# Fitting a minibinder to an SsuA/THI5-like domain

The surface that the binder covers is a patchwork of helices, strands and loops, with aromatic, aliphatic and charged side chains. It belongs to the target, an SsuA/THI5-like domain-containing protein from an Alphaproteobacteria bacterium. All structures and binding effects here are computed, not measured.

Target: MHNDIHLTMATWDYDHVRDIASGLVKPKGIEITHLQMEVEEIFYRFAKSFEWDVSELSFAKYCSIMSQDNPPITGIPVFISRVFRHSAFYIRGDGSIKQSSDLKGKRIGIPEWSQTATVYARGWLHHQGGAKLDEVEWVQAGVNAPGRVEMANLNLPDGVSYTQVTDKSLVDLLLAGEIDCMISAHPPHEFEHGDGKIVRLMPD

Starting binder, 82 residues: MSKEEVKATAKEFSRAMLKRDRRRERDPEDEEELEMQAAALRRIAKAKSPEEARRISEEVAEEFLERFGEDDSFSLLHLRFS

Computed backbone of the complex, before any changes:
Amino acid sequence: MHNDIHLTMATWDYDHVRDIASGLVKPKGIEITHLQMEVEEIFYRFAKSFEWDVSELSFAKYCSIMSQDNPPITGIPVFISRVFRHSAFYIRGDGSIKQSSDLKGKRIGIPEWSQTATVYARGWLHHQGGAKLDEVEWVQAGVNAPGRVEMANLNLPDGVSYTQVTDKSLVDLLLAGEIDCMISAHPPHEFEHGDGKIVRLMPD
Amino acid sequence: MSKEEVKATAKEFSRAMLKRDRRRERDPEDEEELEMQAAALRRIAKAKSPEEARRISEEVAEEFLERFGEDDSFSLLHLRFS
């Protein structure tokens, strides 16, 4: 069979995906156009609009979509990435936050309330980390770029403060001192530059 | 795409990705999680109604949280129907 199905695929630039993305390894009967972008953007745009044919997506998002009537996707059991929850808290290197209990009464940025990494991180913070959900001001924005919105109707617990910001990124807000901490499943760009402006709250 | 075409496409993607992954030694915990994800996908695919699929998905999410806690979550590849 020489008439291939053409699919668009969005993933980050993983070593184990590169052979497929480059065409060196080809799924039988399938032509791939690879779209490389940040994982957080991939998750958001795919869940919001299903913009391409094949996508990485968190397992929590997958389960949420599959619980809807007539879900428009199916899962392929392929290992893509791993997210480490305790390393998901980022702070200013020169700020006053030194431990998770310092976040009581503070402002924490999140990319989405419903994101797997955010769900686990705030659950840990509430139960073990020393800052309950209603003791934190939650601020929603895109991690590295502004404009991200929360798609789901949220059923927020009573007393939880949640504000959306559309004109600045979480990185912008953190560096400007408008939030005290941000939660991100993957390192934000300024952390990856390694200049010490943004550091992990819990580096181990 | 038809339902049969989606299944065939998903199978070929899985085969290609698993072939590539076998060249690298994998952490035993990664192997266990991948197998649990594959089993979960089969369970969800057998659901006979949207309500059953939701119930199974919630059970799977709880099993993953219990087994792996907050530490690890693997992203799956997902094929969109048009």

Mutations are always in the binder. Each candidate is built on and compared with the baseline, the best design so far. The first baseline is the starting binder, which has no reliably predicted pose.

## The binder's strand and the helices before it

Problem: Is the T9→A, D71→G candidate predicted to bind more tightly than the baseline?

Solution: No, about as tightly. Trimming side chains in the first helix and the loop before the strand leaves the pose uncertain, and the baseline stays.

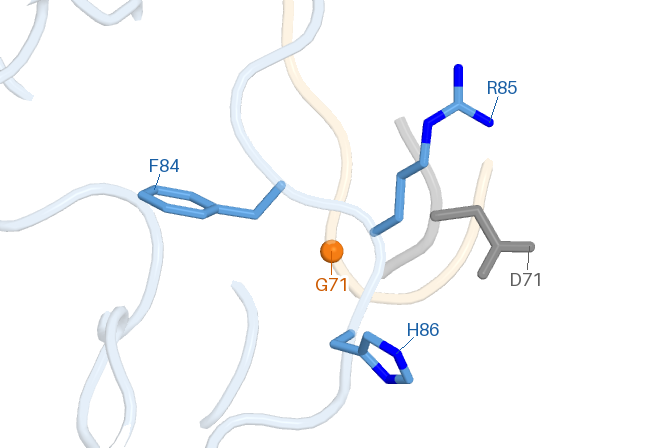
D71→G near target F84, R85 and H86, with the old side chain gray, the new one orange and target residues blue. Throughout, dashed lines are the polar contacts of just the one model drawn; the text follows the consensus of the predictions, so the two can differ.

Problem: Is predicted binding diminished by D30→E and S73→E?

Solution: No, it is essentially undiminished. Glutamates in the second helix and the strand give no dependable pose either, and neither is kept.

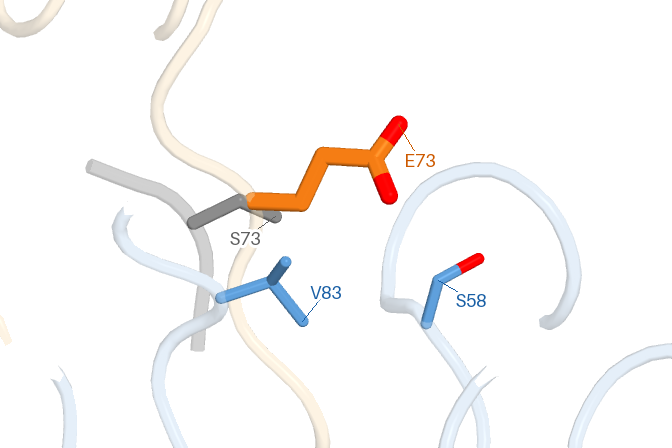
S73→E with target S58 and V83.

Problem: Is modelled binding preserved, improved or reduced following F13→H, D30→E, D71→S and S75→E?

Solution: Reduced. The first helix loses a hydrophobic ring and the strand gains a charge, but without a trustworthy pose, contacts cannot explain the decline.

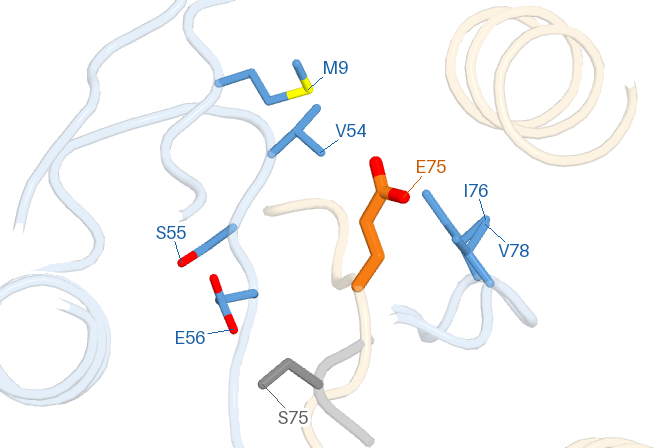
S75→E with target residues including V54, S55 and E56.

Problem: Is the R54→H, A61→I, D72→Y, L76→F candidate expected to bind more tightly than the baseline?

Solution: Yes, far more tightly, and a well-defined pose appears. On the binder's strand, F76 lies against target F59, Y62, G75 and F79 and pairs its backbone with target L57, while Y72 rests on target R82 and F84. In the third helix, H54 makes a backbone hydrogen bond to target S67, and I61 grazes target F59.

The new rings plausibly suit these aromatic surroundings, though no single mutation can take the credit. All four enter the baseline.

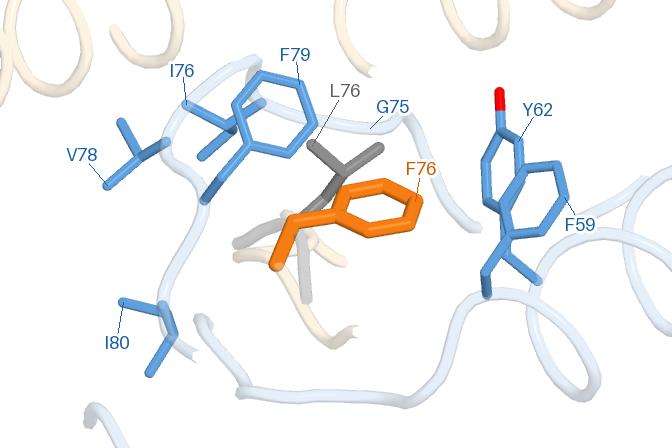
L76→F with target residues including F59, Y62, G75 and F79.

## Around target F59, F79 and R82

Problem: Is computed binding diminished by M17→F, D71→G, F74→V and S75→T?

Solution: Yes, greatly. On the strand, V74 keeps its backbone bond to target F59 and its contact with target F79, but loses phenylalanine's packing against target F59 and R82. In the loop, G71 gives up aspartate's packing and its hydrogen bonds to the backbone of target R85 and H86.

Binder F17 and T75 both touch more of the target than their predecessors, so added contacts do not guarantee a gain. The baseline stands.

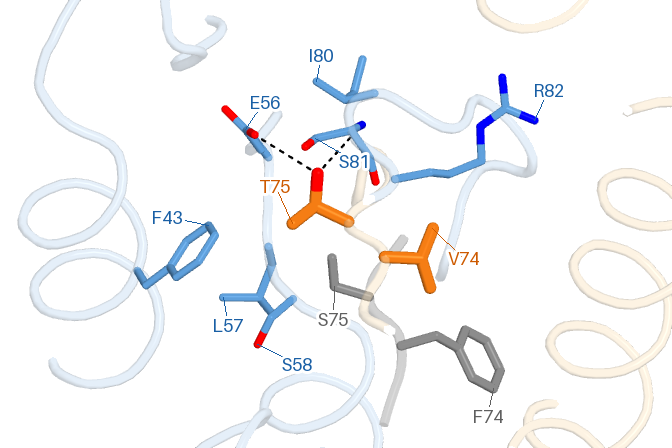
S75→T and F74→V with target residues including F43, E56, S58 and R82.

Problem: Is predicted binding preserved, improved or reduced following I44→K and Y72→F?

Solution: Sharply reduced, and the pose becomes uncertain again. Binder I44, in the second helix, had nestled against target F59, Y62 and M66, a hydrophobic patch likely to disfavor lysine's charge. The hydroxyl of binder Y72, beside target R82 and F84, is removed too and may share the blame.

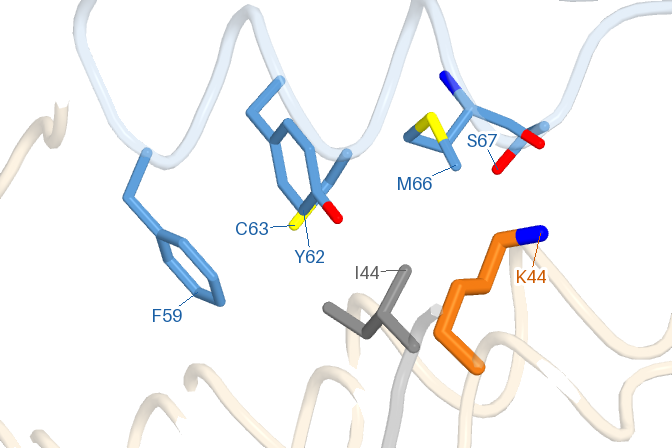
I44→K with target F59, Y62, C63, M66 and S67.

Problem: Is the M17→F, S73→E candidate predicted to bind more tightly than the baseline?

Solution: Yes, more tightly. In the first helix, F17 retains methionine's contacts with target I20 and V78 and adds target V17, perhaps filling this nonpolar patch better. On the strand, E73 keeps the backbone pairing with target V83 and now leans on target S58. Binder F64 also reaches target F59.

Both mutations join the baseline, their shares unresolved. Each appeared earlier in an unsuccessful candidate, so a shared outcome can hide a mutation's worth.

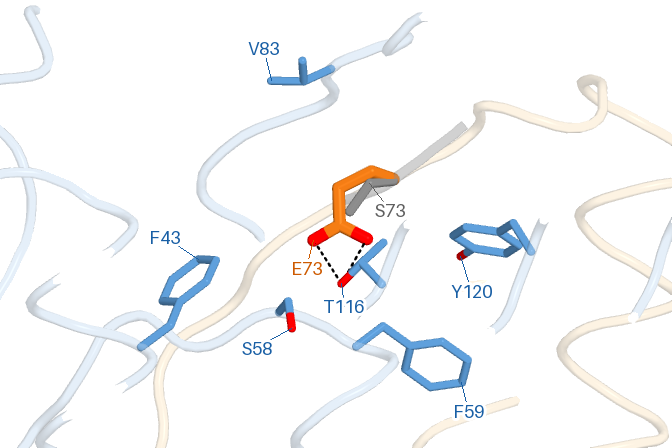
S73→E with target residues including S58, F59 and V83.

Problem: Is modelled binding diminished by E33→S and F74→V?

Solution: Yes, severely. Binder E33, in the second helix, forms a salt bridge with target R82, whereas serine makes no lasting contact. Binder V74 loses both packing and backbone bonding with target F59. This second setback with valine suggests that position 74 needs a larger side chain, although the lost charge pair may also matter.

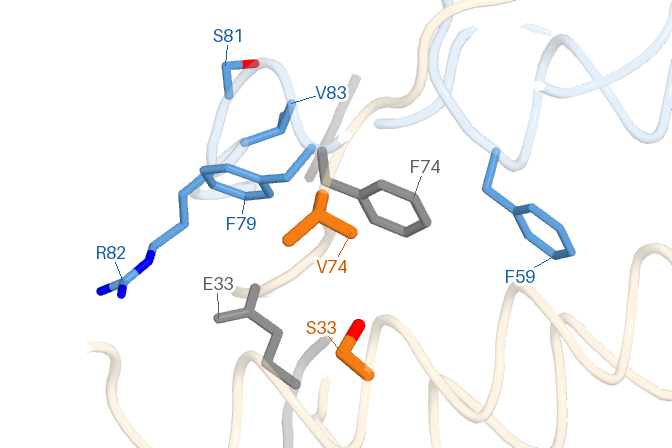
F74→V and E33→S with target residues including F59, F79 and R82.

## Around target S55, Y62 and C63

Problem: Is computed binding preserved, improved or reduced following S57→A and H78→F?

Solution: Greatly reduced. On the strand, F78 still lies against target L57, Y62 and I73, but it leaves target F46 and cannot reproduce histidine's side-chain hydrogen bond to the backbone of target S55. In the third helix, A57 contacts target F59 where serine met target C63. Each mutation removes a polar group, and either could be responsible.

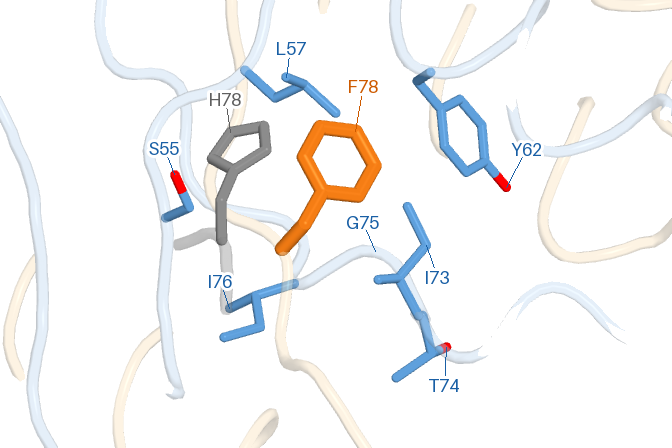
H78→F with target residues including S55, L57, Y62 and I73.

Problem: Is the A10→N, I44→V, A53→V, H78→E candidate expected to bind more tightly than the baseline?

Solution: No, less tightly. Binder E78 also loses the side-chain bond to target S55 and the contact with target F46, bonding instead to the backbone of target G75. Binder N10 only skims the target, while V44 keeps isoleucine's partners and adds target C63.

Binder V53 presses on target C63, M66 and S67, and nearby P50 and H54 lose their contacts. The bulkier valine may nudge the third helix, but the cause is not isolated.

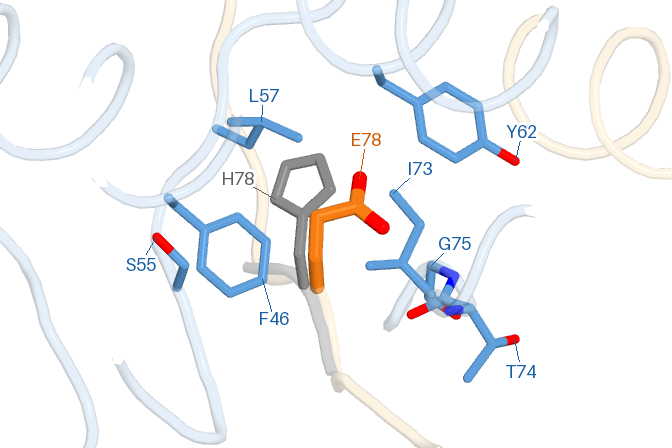
H78→E with target residues including F46, S55, Y62 and G75.

## The binder's third helix, loop and strand

Problem: Is predicted binding diminished by E58→V and L65→N?

Solution: No, it is about the same. Neither third-helix position holds a steady contact before or after, which probably explains the tolerance. Binder H78 loses touch with target F46 here too, so that contact seems dispensable. The baseline is retained.

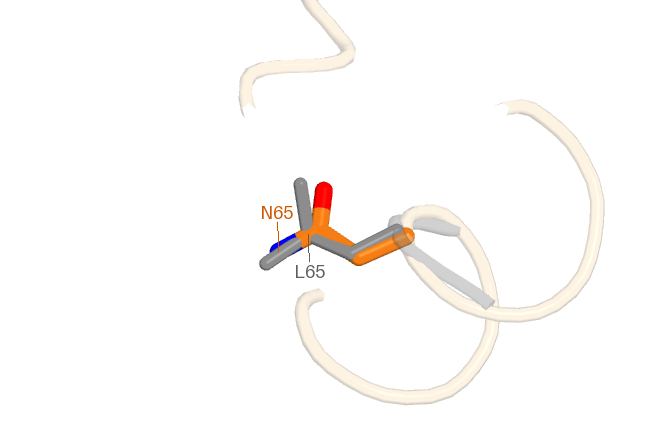
L65→N, with no target residue close enough to be drawn.

Problem: Is modelled binding preserved, improved or reduced following I61→R and D71→N?

Solution: Roughly preserved. Isoleucine's packing on target F59 gives way to glancing contacts between binder R61 and target F59, A60 and C63. Binder position 71 only brushes the region around target F84, whether aspartate or asparagine. Both sites appear peripheral, and neither mutation is adopted.

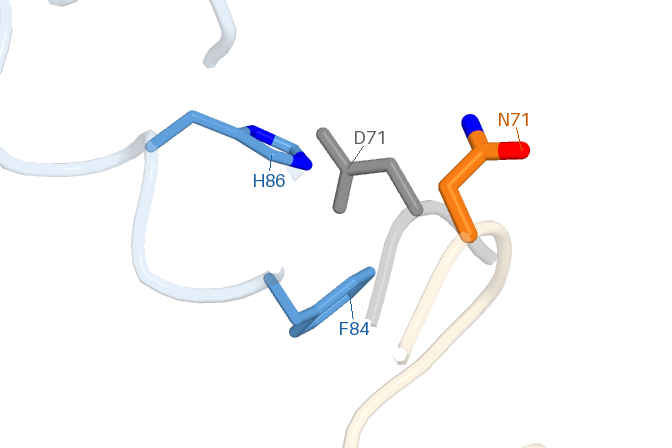
D71→N with target F84 and H86.

Problem: Is the V60→L, F74→M candidate predicted to bind more tightly than the baseline?

Solution: No, far less tightly. Binder L60 touches target F59 just as valine does. Binder M74 keeps its packing and backbone bond with target F59 but loses target F79. A new salt bridge between binder E73 and target R85 does not rescue the candidate.

Together with the valine results, this suggests that a broad ring at position 74 spans the two target phenylalanines best, although position 74 is never mutated alone.

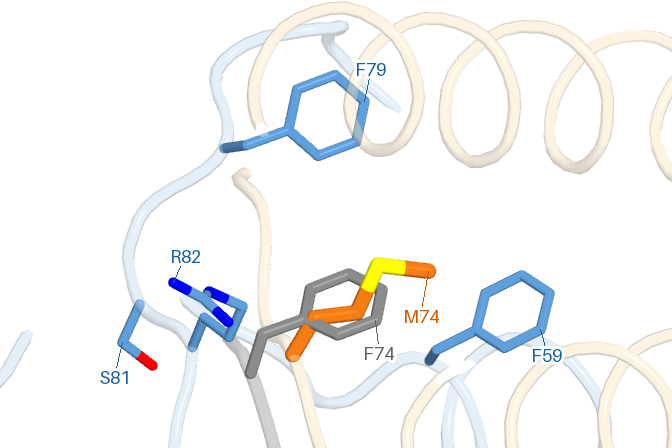
F74→M with target F59, F79, S81 and R82.

Problem: Is computed binding diminished by Y72→D and F76→L?

Solution: Yes, greatly. Both strand positions revert to their starting residues. Binder D72 gains a salt bridge to target R82 and a hydrogen bond to target S87, but abandons target F84, and binder E33 loses its packing on target R82. Binder L76 keeps phenylalanine's partners except target G75. The new polar bonds apparently cannot make up for losing both rings.

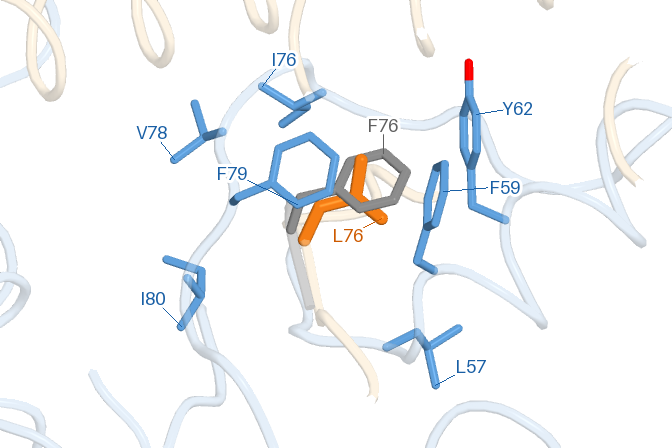
F76→L with target residues including L57, F59, Y62 and F79.

Problem: Is predicted binding preserved, improved or reduced following I61→Q and Y72→Q?

Solution: Much reduced. Binder Q61 leaves target F59 and merely grazes target A60. Binder Q72 skims target R82 and V83, where tyrosine sat against target R82 and F84. Since position 61 tolerates arginine in an earlier candidate, losing tyrosine is the likelier cause.

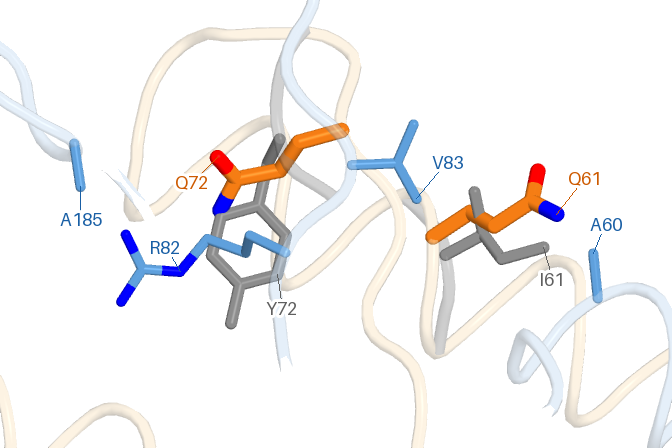
Y72→Q and I61→Q with target A60, R82, V83 and A185.

## The whole interface

The best design carries M17→F, R54→H, A61→I, D72→Y, S73→E and L76→F. It has a confidently modelled interface and is predicted to bind far better than the starting binder.

Final binder: MSKEEVKATAKEFSRAFLKRDRRRERDPEDEEELEMQAAALRRIAKAKSPEEAHRISEEVIEEFLERFGEDYEFSFLHLRFS

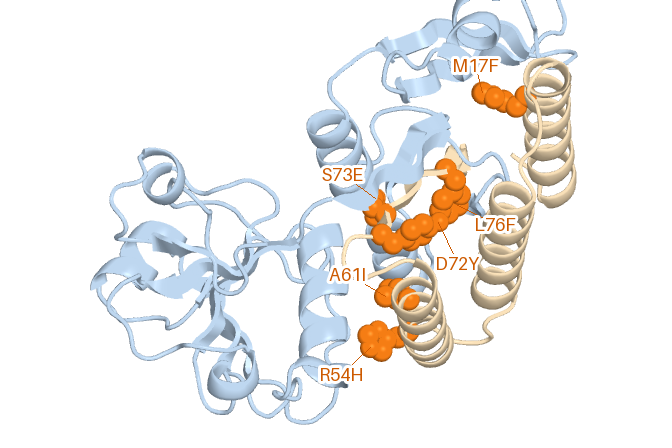
The final complex, with the target pale blue, the binder pale orange and side chains that differ from the start as orange spheres.

The predictions favor a binder strand that hydrogen-bonds to the target's backbone along positions 73 to 80, with helices covering the neighboring hydrophobic patches. On that strand they favor phenylalanines at 74 and 76 against target F59 and F79, tyrosine at 72 against target R82 and F84, and histidine at 78 bonding to target S55. Binder E73 is favored in combination with F17.

In the binder's helices, the preferred arrangement places nonpolar side chains at 17, facing target V17, I20 and V78, and at 44, facing target F59, Y62 and M66. Glutamate at 33 pairs with target R82. Binder positions 58, 61, 65 and 71 appear more forgiving.

The predictions argue against replacing the strand's rings, putting a charge at 44 or removing the acid at 33. Because every candidate combines mutations, each of these preferences remains an inference.